# Fitting a minibinder to a strand edge on a Kitasatospora AP endonuclease

This site on the AP endonuclease from Kitasatospora poses a mixed chemical problem. A binder has to satisfy the backbone of an exposed β-strand while accommodating the nonpolar, acidic and basic side chains around it. All structures and binding outcomes here are predictions from modeled interfaces, not measurements.

Target sequence: MTTPRTPRVLVVGIDGVRHDLLSEVAMPRLAEVAGAGFLVPVEVDADTPTMSGPCWATIVTGVTAAKHGVWGNHLAGNRLDVFPDFATRLAKLDGRRTFVAAGWEPLMLAMSGGPLFRAPGRSSYVAPAADTPEAWEEVDEEVIREAVHVLTTADPEASFVYLGAVDETAHFLGCGSRYRDAMRAADERLGRLLDAVRSRPGHRQEAWTVIVVTDHGHVDAGGHGGTTPEERTAWVACAGPDIPAAPPAGVIRHVDVAAQVYASLGRPADPHWTLDGRPFPVARPAPGAGPDATARVPATVGRS

Starting binder, 69 residues: MKKIVVRINGIKYIVKKEDIRPIDGGKFIRLIAHPKYNKRKDGTPMRLRVLNIPLDEIDSITEEEVEDD

This is the structural model for those sequences.
């Protein structure tokens, strides 16, 4: 009798991280995920505003705005009851243990016509004490403390963890040195999540897929919602047991993230859900071609 | 005024009765912890939190008399 490893998924949403600046700012923990799998640009759909509400709704539901009905950061008039997020579907239909942590109100609460996450299982919302770059960094710190606690002491099968401080820093201060510092802080927080997963007592019996995604970028002065390349070029990094350390075979879209979450858990999306996304188009070995190395093994060399 | 005290993994949350309820058929407890009633270990106000927590992870829920503002 074969007892395969049990699948687990972690999705880390880092709001507002410019793709072009990834070549200028060292983010070694993101690079670790990219090296074990891939990191590719993702163009925000032409009909989707480069705004957090529409983009996150697209990412977590697997459908476009024409279906989910979220066109701004006020979610009134949405169709999220018809097209719910992956955490809600997994919890309600499959009884799976799901976890969502965030400090951005529209994701978690109803004051802006939400929540965007309709009925996830376990969840944690942490509010900022003020509307300042420093307060938003502290929110991300609190979100990460909670997520590390849950990942080390509980057993979520699918998790979504949201970091907002990079985006907020750009809104206040543009995409200069403070924004780049925020990118480095987000990378350190990503690293704490990766370390938490690896420290799980059951880690050897689990098969983890990690997806790191941004929703959009910013113009240099800060701000988004328009159509410049800096705003529309998002990205996805992914590593996992079924993810080759190689570029994907085709284009990845925001709608594909939720579909990949379902596939990674061994439960493909139901066709009646009418998702617009498909699982990531990863390369399979062609007849006569050697397989790419598929390694979720960190390149840890013996240094101090 | 009576408040509800929820203890979870060594953390105490003081919540108003209207700010705690069962959800999802009682599988989870939803609570709102206001900074007015809740402090961190270092004495600073805890940030506003809204939590959905599995019932089986809660150590205790008690109704206690606490001093009103």
């Amino acid at each position: 009798m074969t007892t395969p490893r049990t699948p687990r998924v972690l999705v880390v949403g880092i709001d507002g991280v410019r793709h072009d600046l990834l070549s200028e700012v060292a983010m070694p923990r993101l690079a670790e995920v990219a090296g074990a799998g891939f990191l590719v640009p993702v163009e925000v759909d032409a009909d989707t505003p480069t705004m957090s509400g529409p983009c996150w709704a697209t990412i977590v539901t697997g459908v476009t705005a024409a279906k989910h009905g979220v066109w701004g950061n006020h979610l009134a008039g949405n169709r999220l009851d018809v097209f719910p997020d992956f955490a809600t579907r997994l919890a309600k239909l499959d009884g799976r243990r799901t976890f969502v942590a965030a400090g951005w109100e529209p994701l978690m609460l109803a004051m802006s016509g939400g929540p965007l996450f309709r009925a996830p299982g376990r969840s944690s919302y942490v509010a900022p004490a003020a509307d300042t770059p420093e307060a938003w960094e502290e929110v991300d710190e609190e979100v990460i403390r909670e997520a590390v606690h849950v990942l080390t002491t509980a057993d979520p099968e699918a998790s979504f963890v949201y970091l907002g401080a990079v985006d907020e820093t750009a809104h206040f201060l543009g995409c200069g040195s403070r924004y780049r510092d925020a990118m480095r802080a987000a990378d350190e927080r990503l690293g704490r999540l990766l370390d938490a997963v690896r420290s799980r007592p059951g880690h050897r019996q689990e098969a983890w897929t990690v997806i790191v995604v941004t929703d959009h970028g910013h113009v240099d002065a800060g701000g988004h919602g328009g159509t410049t390349p800096e705003e529309r070029t998002a990205w996805v990094a992914c590593a996992g047991p079924d993810i080759p350390a190689a570029p994907p075979a085709g284009v990845i879209r925001h709608v594909d993230v939720a579909a990949q979450v379902y596939a990674s858990l061994g439960r493909p999306a139901d066709p009646h859900w009418t998702l617009d996304g498909r699982p990531f188009p990863v390369a399979r070995p062609a007849p006569g071609a050697g397989p790419d190395a598929t390694a979720r093994v960190p390149a840890t060399v013996g240094r101090s | 005024m009576k408040k509800i005290v929820v203890r979870i993994n060594g953390i105490k949350y003081i919540v108003k009765k209207e700010d705690i309820r069962p959800i999802d058929g009682g599988k989870f407890i939803r609570l709102i912890a206001h900074p007015k009633y809740n402090k961190r270990k270092d004495g600073t106000p805890m940030r506003l939190r809204v939590l959905n927590i599995p019932l089986d992870e809660i150590d205790s829920i008690t109704e206690e008399e606490v001093e009103d503002d």

Each step edits the template, meaning the best design so far.

## Step 1: R to K at position 30, E to K at position 57

With lysine at both positions, the design ranks far lower than the template, and neither edit is kept. Binder R30, on strand 4, only grazes target M108 and L109, whereas loop residue E57 forms a salt bridge with target R122. The variant has no reliable pose. Placing a positive charge beside that arginine is the likelier cause, though the two edits are not separated.

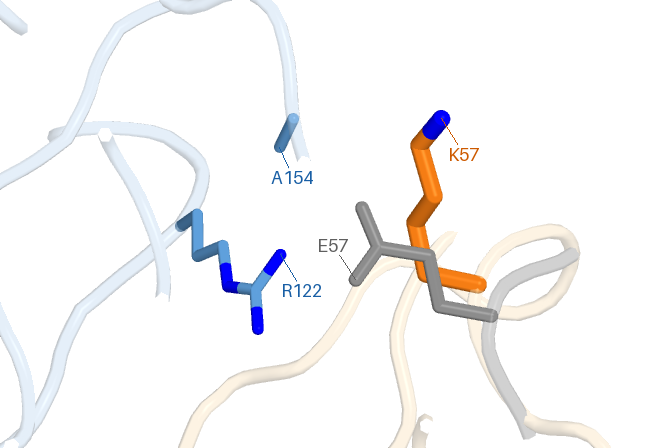
E to K at position 57, with the old side chain in gray, the new one in orange and target R122 and A154 in blue. Only one of the repeated predictions is pictured each time, with dashes for its possible hydrogen bonds; the discussion ignores those that don't recur across predictions.

## Step 2: F to W at position 28, L to M at position 51

The W28 and M51 variant scores above the template and replaces it. On binder strand 4, F28 rests against target G121, and the larger tryptophan also reaches R122. On strand 5, L51 packs against target S124, while methionine only brushes S123 and S124. Elsewhere, binder R47 gains a salt bridge to target E142 as binder R40 loses one. The benefit cannot be assigned to either edit alone.

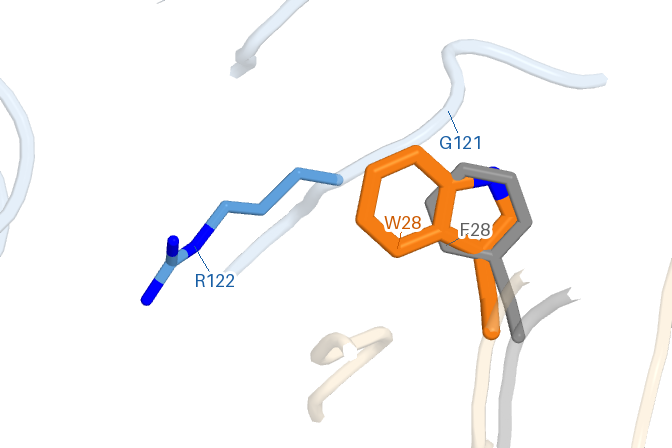
F to W at position 28, with target G121 and R122.

## Step 3: R to Y at position 49, E to F at position 57

These two aromatic edits are predicted to make binding far weaker, so the template stays. Binder R49, on strand 5, lies against target V126 and pairs with E142, while binder E57 pairs with target R122. Neutral rings can form neither salt bridge, which may explain why no dependable pose emerges.

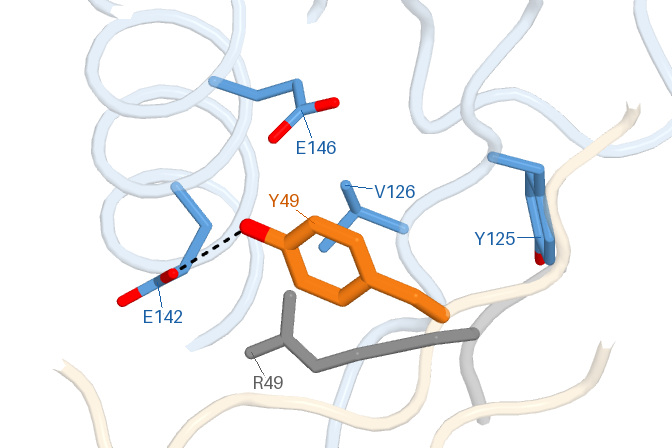
R to Y at position 49, with target Y125, V126, E142 and E146.

## Step 4: K to P at position 41, R to L at position 47

The design carrying P41 and L47 ranks far higher and becomes the template. Both positions lie in binder loops, and neither lysine nor proline at 41 holds a lasting target contact. Binder R47 runs along target V126 through A129 and forms salt bridges with E138 and E142. Leucine gives up those bridges, nestles against target V126, A129, E138, V139 and E142, and hydrogen bonds to E142 through its backbone. Binder N9 also gains hydrogen bonds to target R122, H149 and T153.

A compact nonpolar side chain plausibly suits this spot between strand and helix, where even the glutamates offer hydrocarbon stems. Proline may also contribute by stiffening the loop.

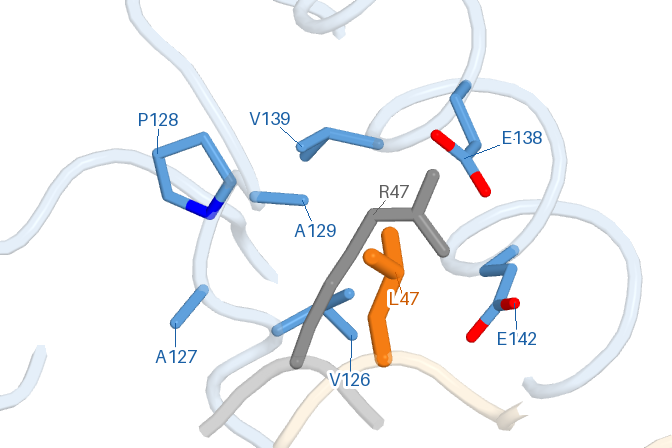
R to L at position 47, with target V126 through A129, E138, V139 and E142.

## Step 5: R to H at position 21, R to E at position 40

Together, H21 and E40 underperform the template in silico and are dropped. Position 21, on binder strand 3, has no stable target contact in either form. In this template, binder loop residue R40 bridges target E138 and E142, at the price of sitting near R145. Glutamate inverts the arrangement, pairing with R145 but approaching E142. The trade appears unfavorable, despite a new hydrogen bond from binder Y13 to target E146.

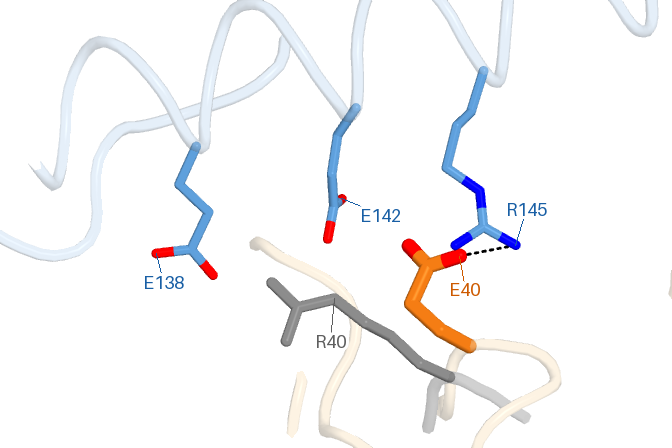
R to E at position 40, with target E138, E142 and R145.

## Step 6: K to F at position 3

Phenylalanine at position 3 scores about level with the template, which keeps K3. Neither side chain on binder strand 1 engages the target consistently, so the added ring seems to have nothing to bury itself against there.

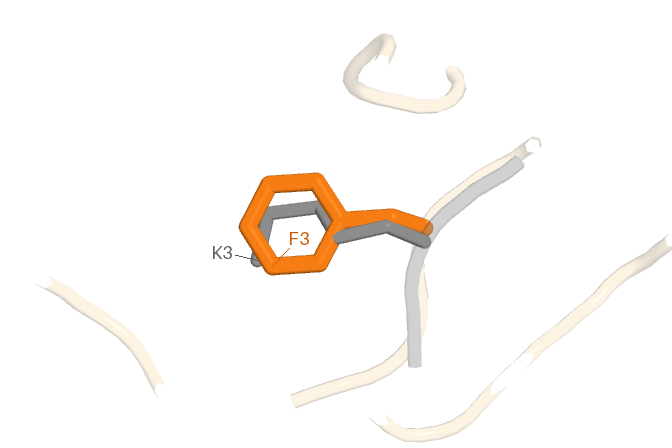
K to F at position 3, with no target residue close enough to draw.

## Step 7: L to K at position 48, R to E at position 49

The K48 and E49 variant is expected to be a far weaker binder and is set aside. Binder loop residue L48 touches target A127 and shares a backbone hydrogen bond with it. Binder R49 now bridges both target E142 and E146. The variant cannot be placed with confidence, but a glutamate facing these two acids would probably be repelled. The lysine's share in the loss is unknown.

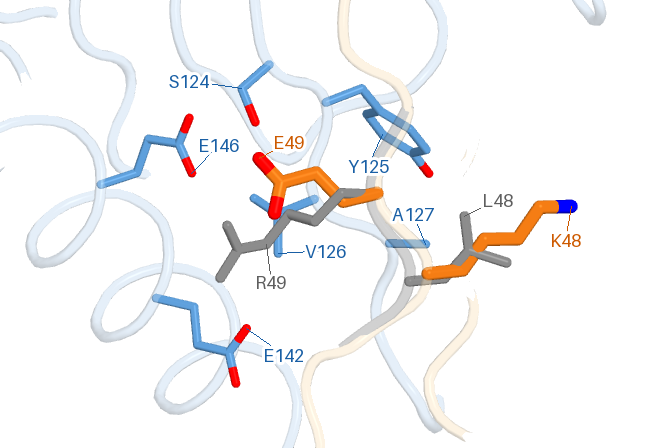
L to K at position 48 and R to E at position 49, laid onto the earlier design's pose, with target S124 through A127, E142 and E146.

## Step 8: L to I at position 47, E to R at position 57

With I47 and R57, the design scores far below the template, which is retained. The binder adopts a different pose. Its residue 47 leaves the patch around target V126 and V139, instead touching W136 and making a backbone hydrogen bond to D131. Binder residue 57 switches partners from target R122 to E138. Charge reversal could drive this move, although β-branched isoleucine may also fit the original patch poorly.

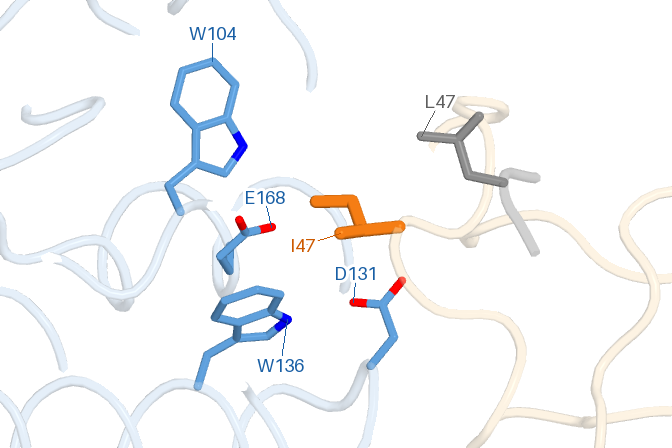
L to I at position 47, with the old binder laid onto the new pose beside target W104, D131, W136 and E168.

## Step 9: N to H at position 52

Histidine at position 52 leaves the ranking essentially unchanged and is not adopted. On binder strand 5, both residues make the same backbone hydrogen bond with target S123. Strand pairing uses main-chain atoms, which probably explains the tolerance.

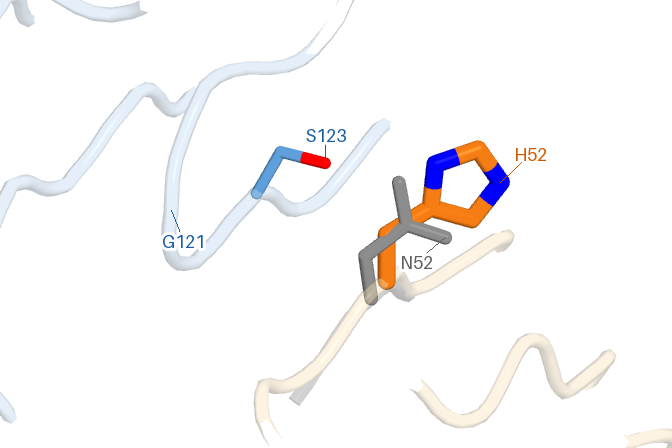
N to H at position 52, with target G121 and S123.

## Step 10: R to N at position 49, M to G at position 51

The N49 and G51 pair underperforms by a wide margin in silico and is discarded. No convincing pose is found. Asparagine is short and neutral, a poor substitute for binder R49 against target E142 and E146. Glycine removes the side chain that, in this template, rests on target S124, and it may loosen binder strand 5. Either effect could matter.

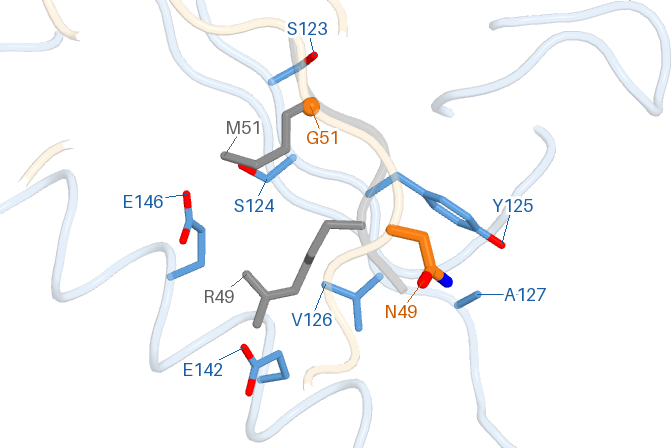
R to N at position 49 and M to G at position 51, with target S123 through A127, E142 and E146.

## Step 11: R to K at position 49

The K49 variant is predicted to bind about as tightly as the template, so R49 stays. Lysine preserves the contact with target V126 and the salt bridges to E142 and E146, and also leans on E142. Binder L47 and M51 lose some contacts without evident net cost. Set beside the tyrosine, glutamate and asparagine variants, this suggests that a long, positive side chain is what counts, although each of those carries a second edit.

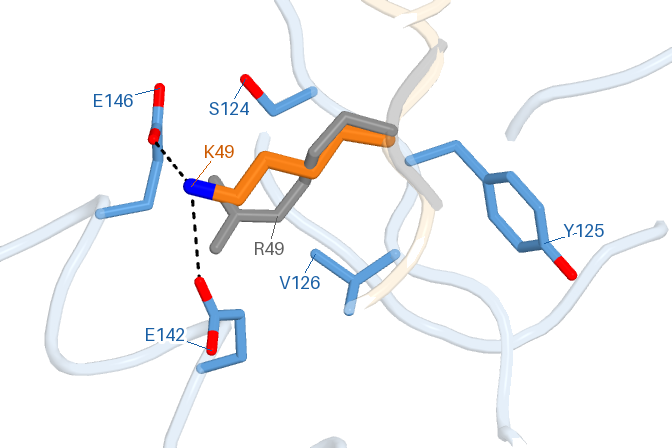
R to K at position 49, with target S124, Y125, V126, E142 and E146.

## Step 12: L to E at position 48

Glutamate at position 48 ranks alongside the template and is not carried forward. The binder loses leucine's packing against target A127 but retains the backbone hydrogen bond. As at position 52, the main chain seems to do the useful work.

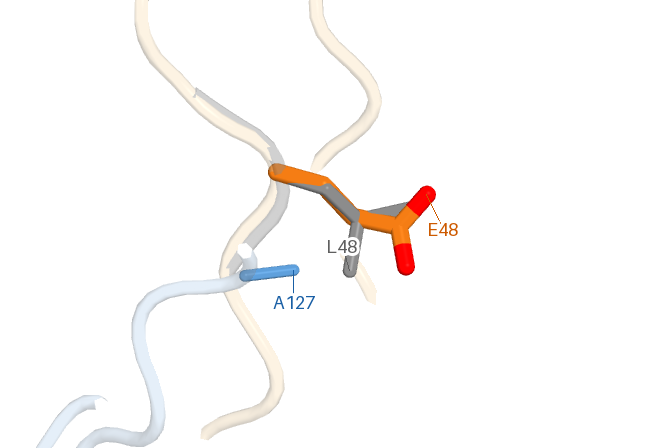
L to E at position 48, with target A127.

## Step 13: W to S at position 28

Serine at position 28 outperforms the template in silico and is kept. Binder W28 lies against target G121, whereas serine makes no persistent target contact. The contacts do not explain the gain, but an aromatic ring is evidently dispensable here.

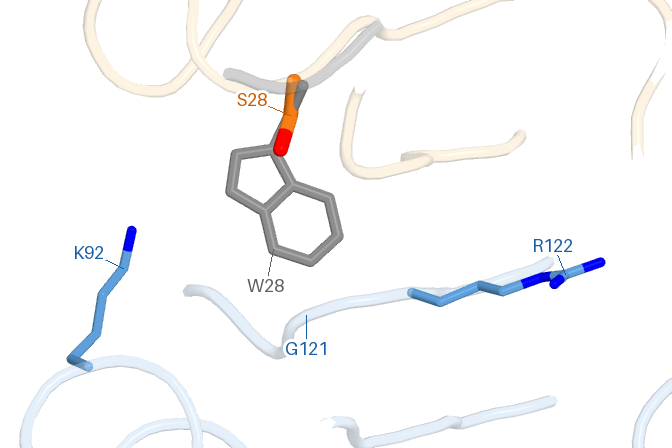
W to S at position 28, with target K92, G121 and R122.

## Step 14: I to V at position 11

Valine at position 11 scores on a par with the template, and I11 remains. Both side chains, on binder strand 2, sit against target H149, so isoleucine's extra carbon appears to add little.

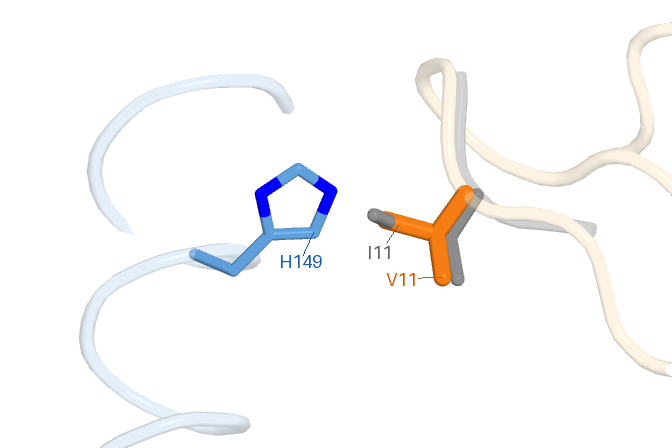
I to V at position 11, with target H149.

## The final design and what this target wants

The design from step 13 is the best overall and ranks far higher than the start, from which it differs by S28, P41, L47 and M51.

Final sequence: MKKIVVRINGIKYIVKKEDIRPIDGGKSIRLIAHPKYNKRPDGTPMLLRVMNIPLDEIDSITEEEVEDD

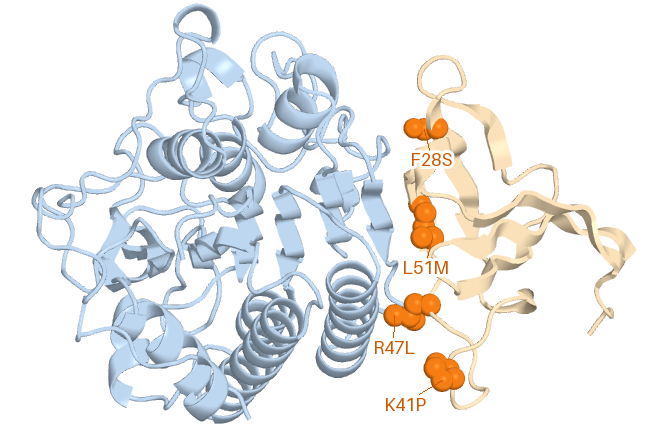
The whole final complex, with the target in pale blue, the binder in pale orange and side chains that differ from the start as orange spheres.

The predictions favor a binder that pairs with the target's strand, using the backbones of binder L48, V50 and N52 against target A127, Y125 and S123. Side chains at 48 and 52 tolerate the single edits tried. Nonpolar packing surrounds this pairing: binder L47 sits between target V126 and V139, binder V50 meets target L109 and Y125, and binder M51 and P54 cover target S124 and R122. Binder N9 and I11 engage target H149, with valine serving equally well at 11.

Charge complementarity is also favored. The target's acidic helix, bearing E138, E142 and E146, is best met by arginine or lysine at binder position 49 and arginine at 40. Target R122 and K92 are matched by binder E57 and D24, though the latter is never varied.

The predictions argue against removing or reversing the charges at binder positions 49 and 57, and less sharply against an acid at 40, with the caveat that all of these edits come paired with others. Bulk at 28 is unnecessary, since serine ranks higher there than tryptophan.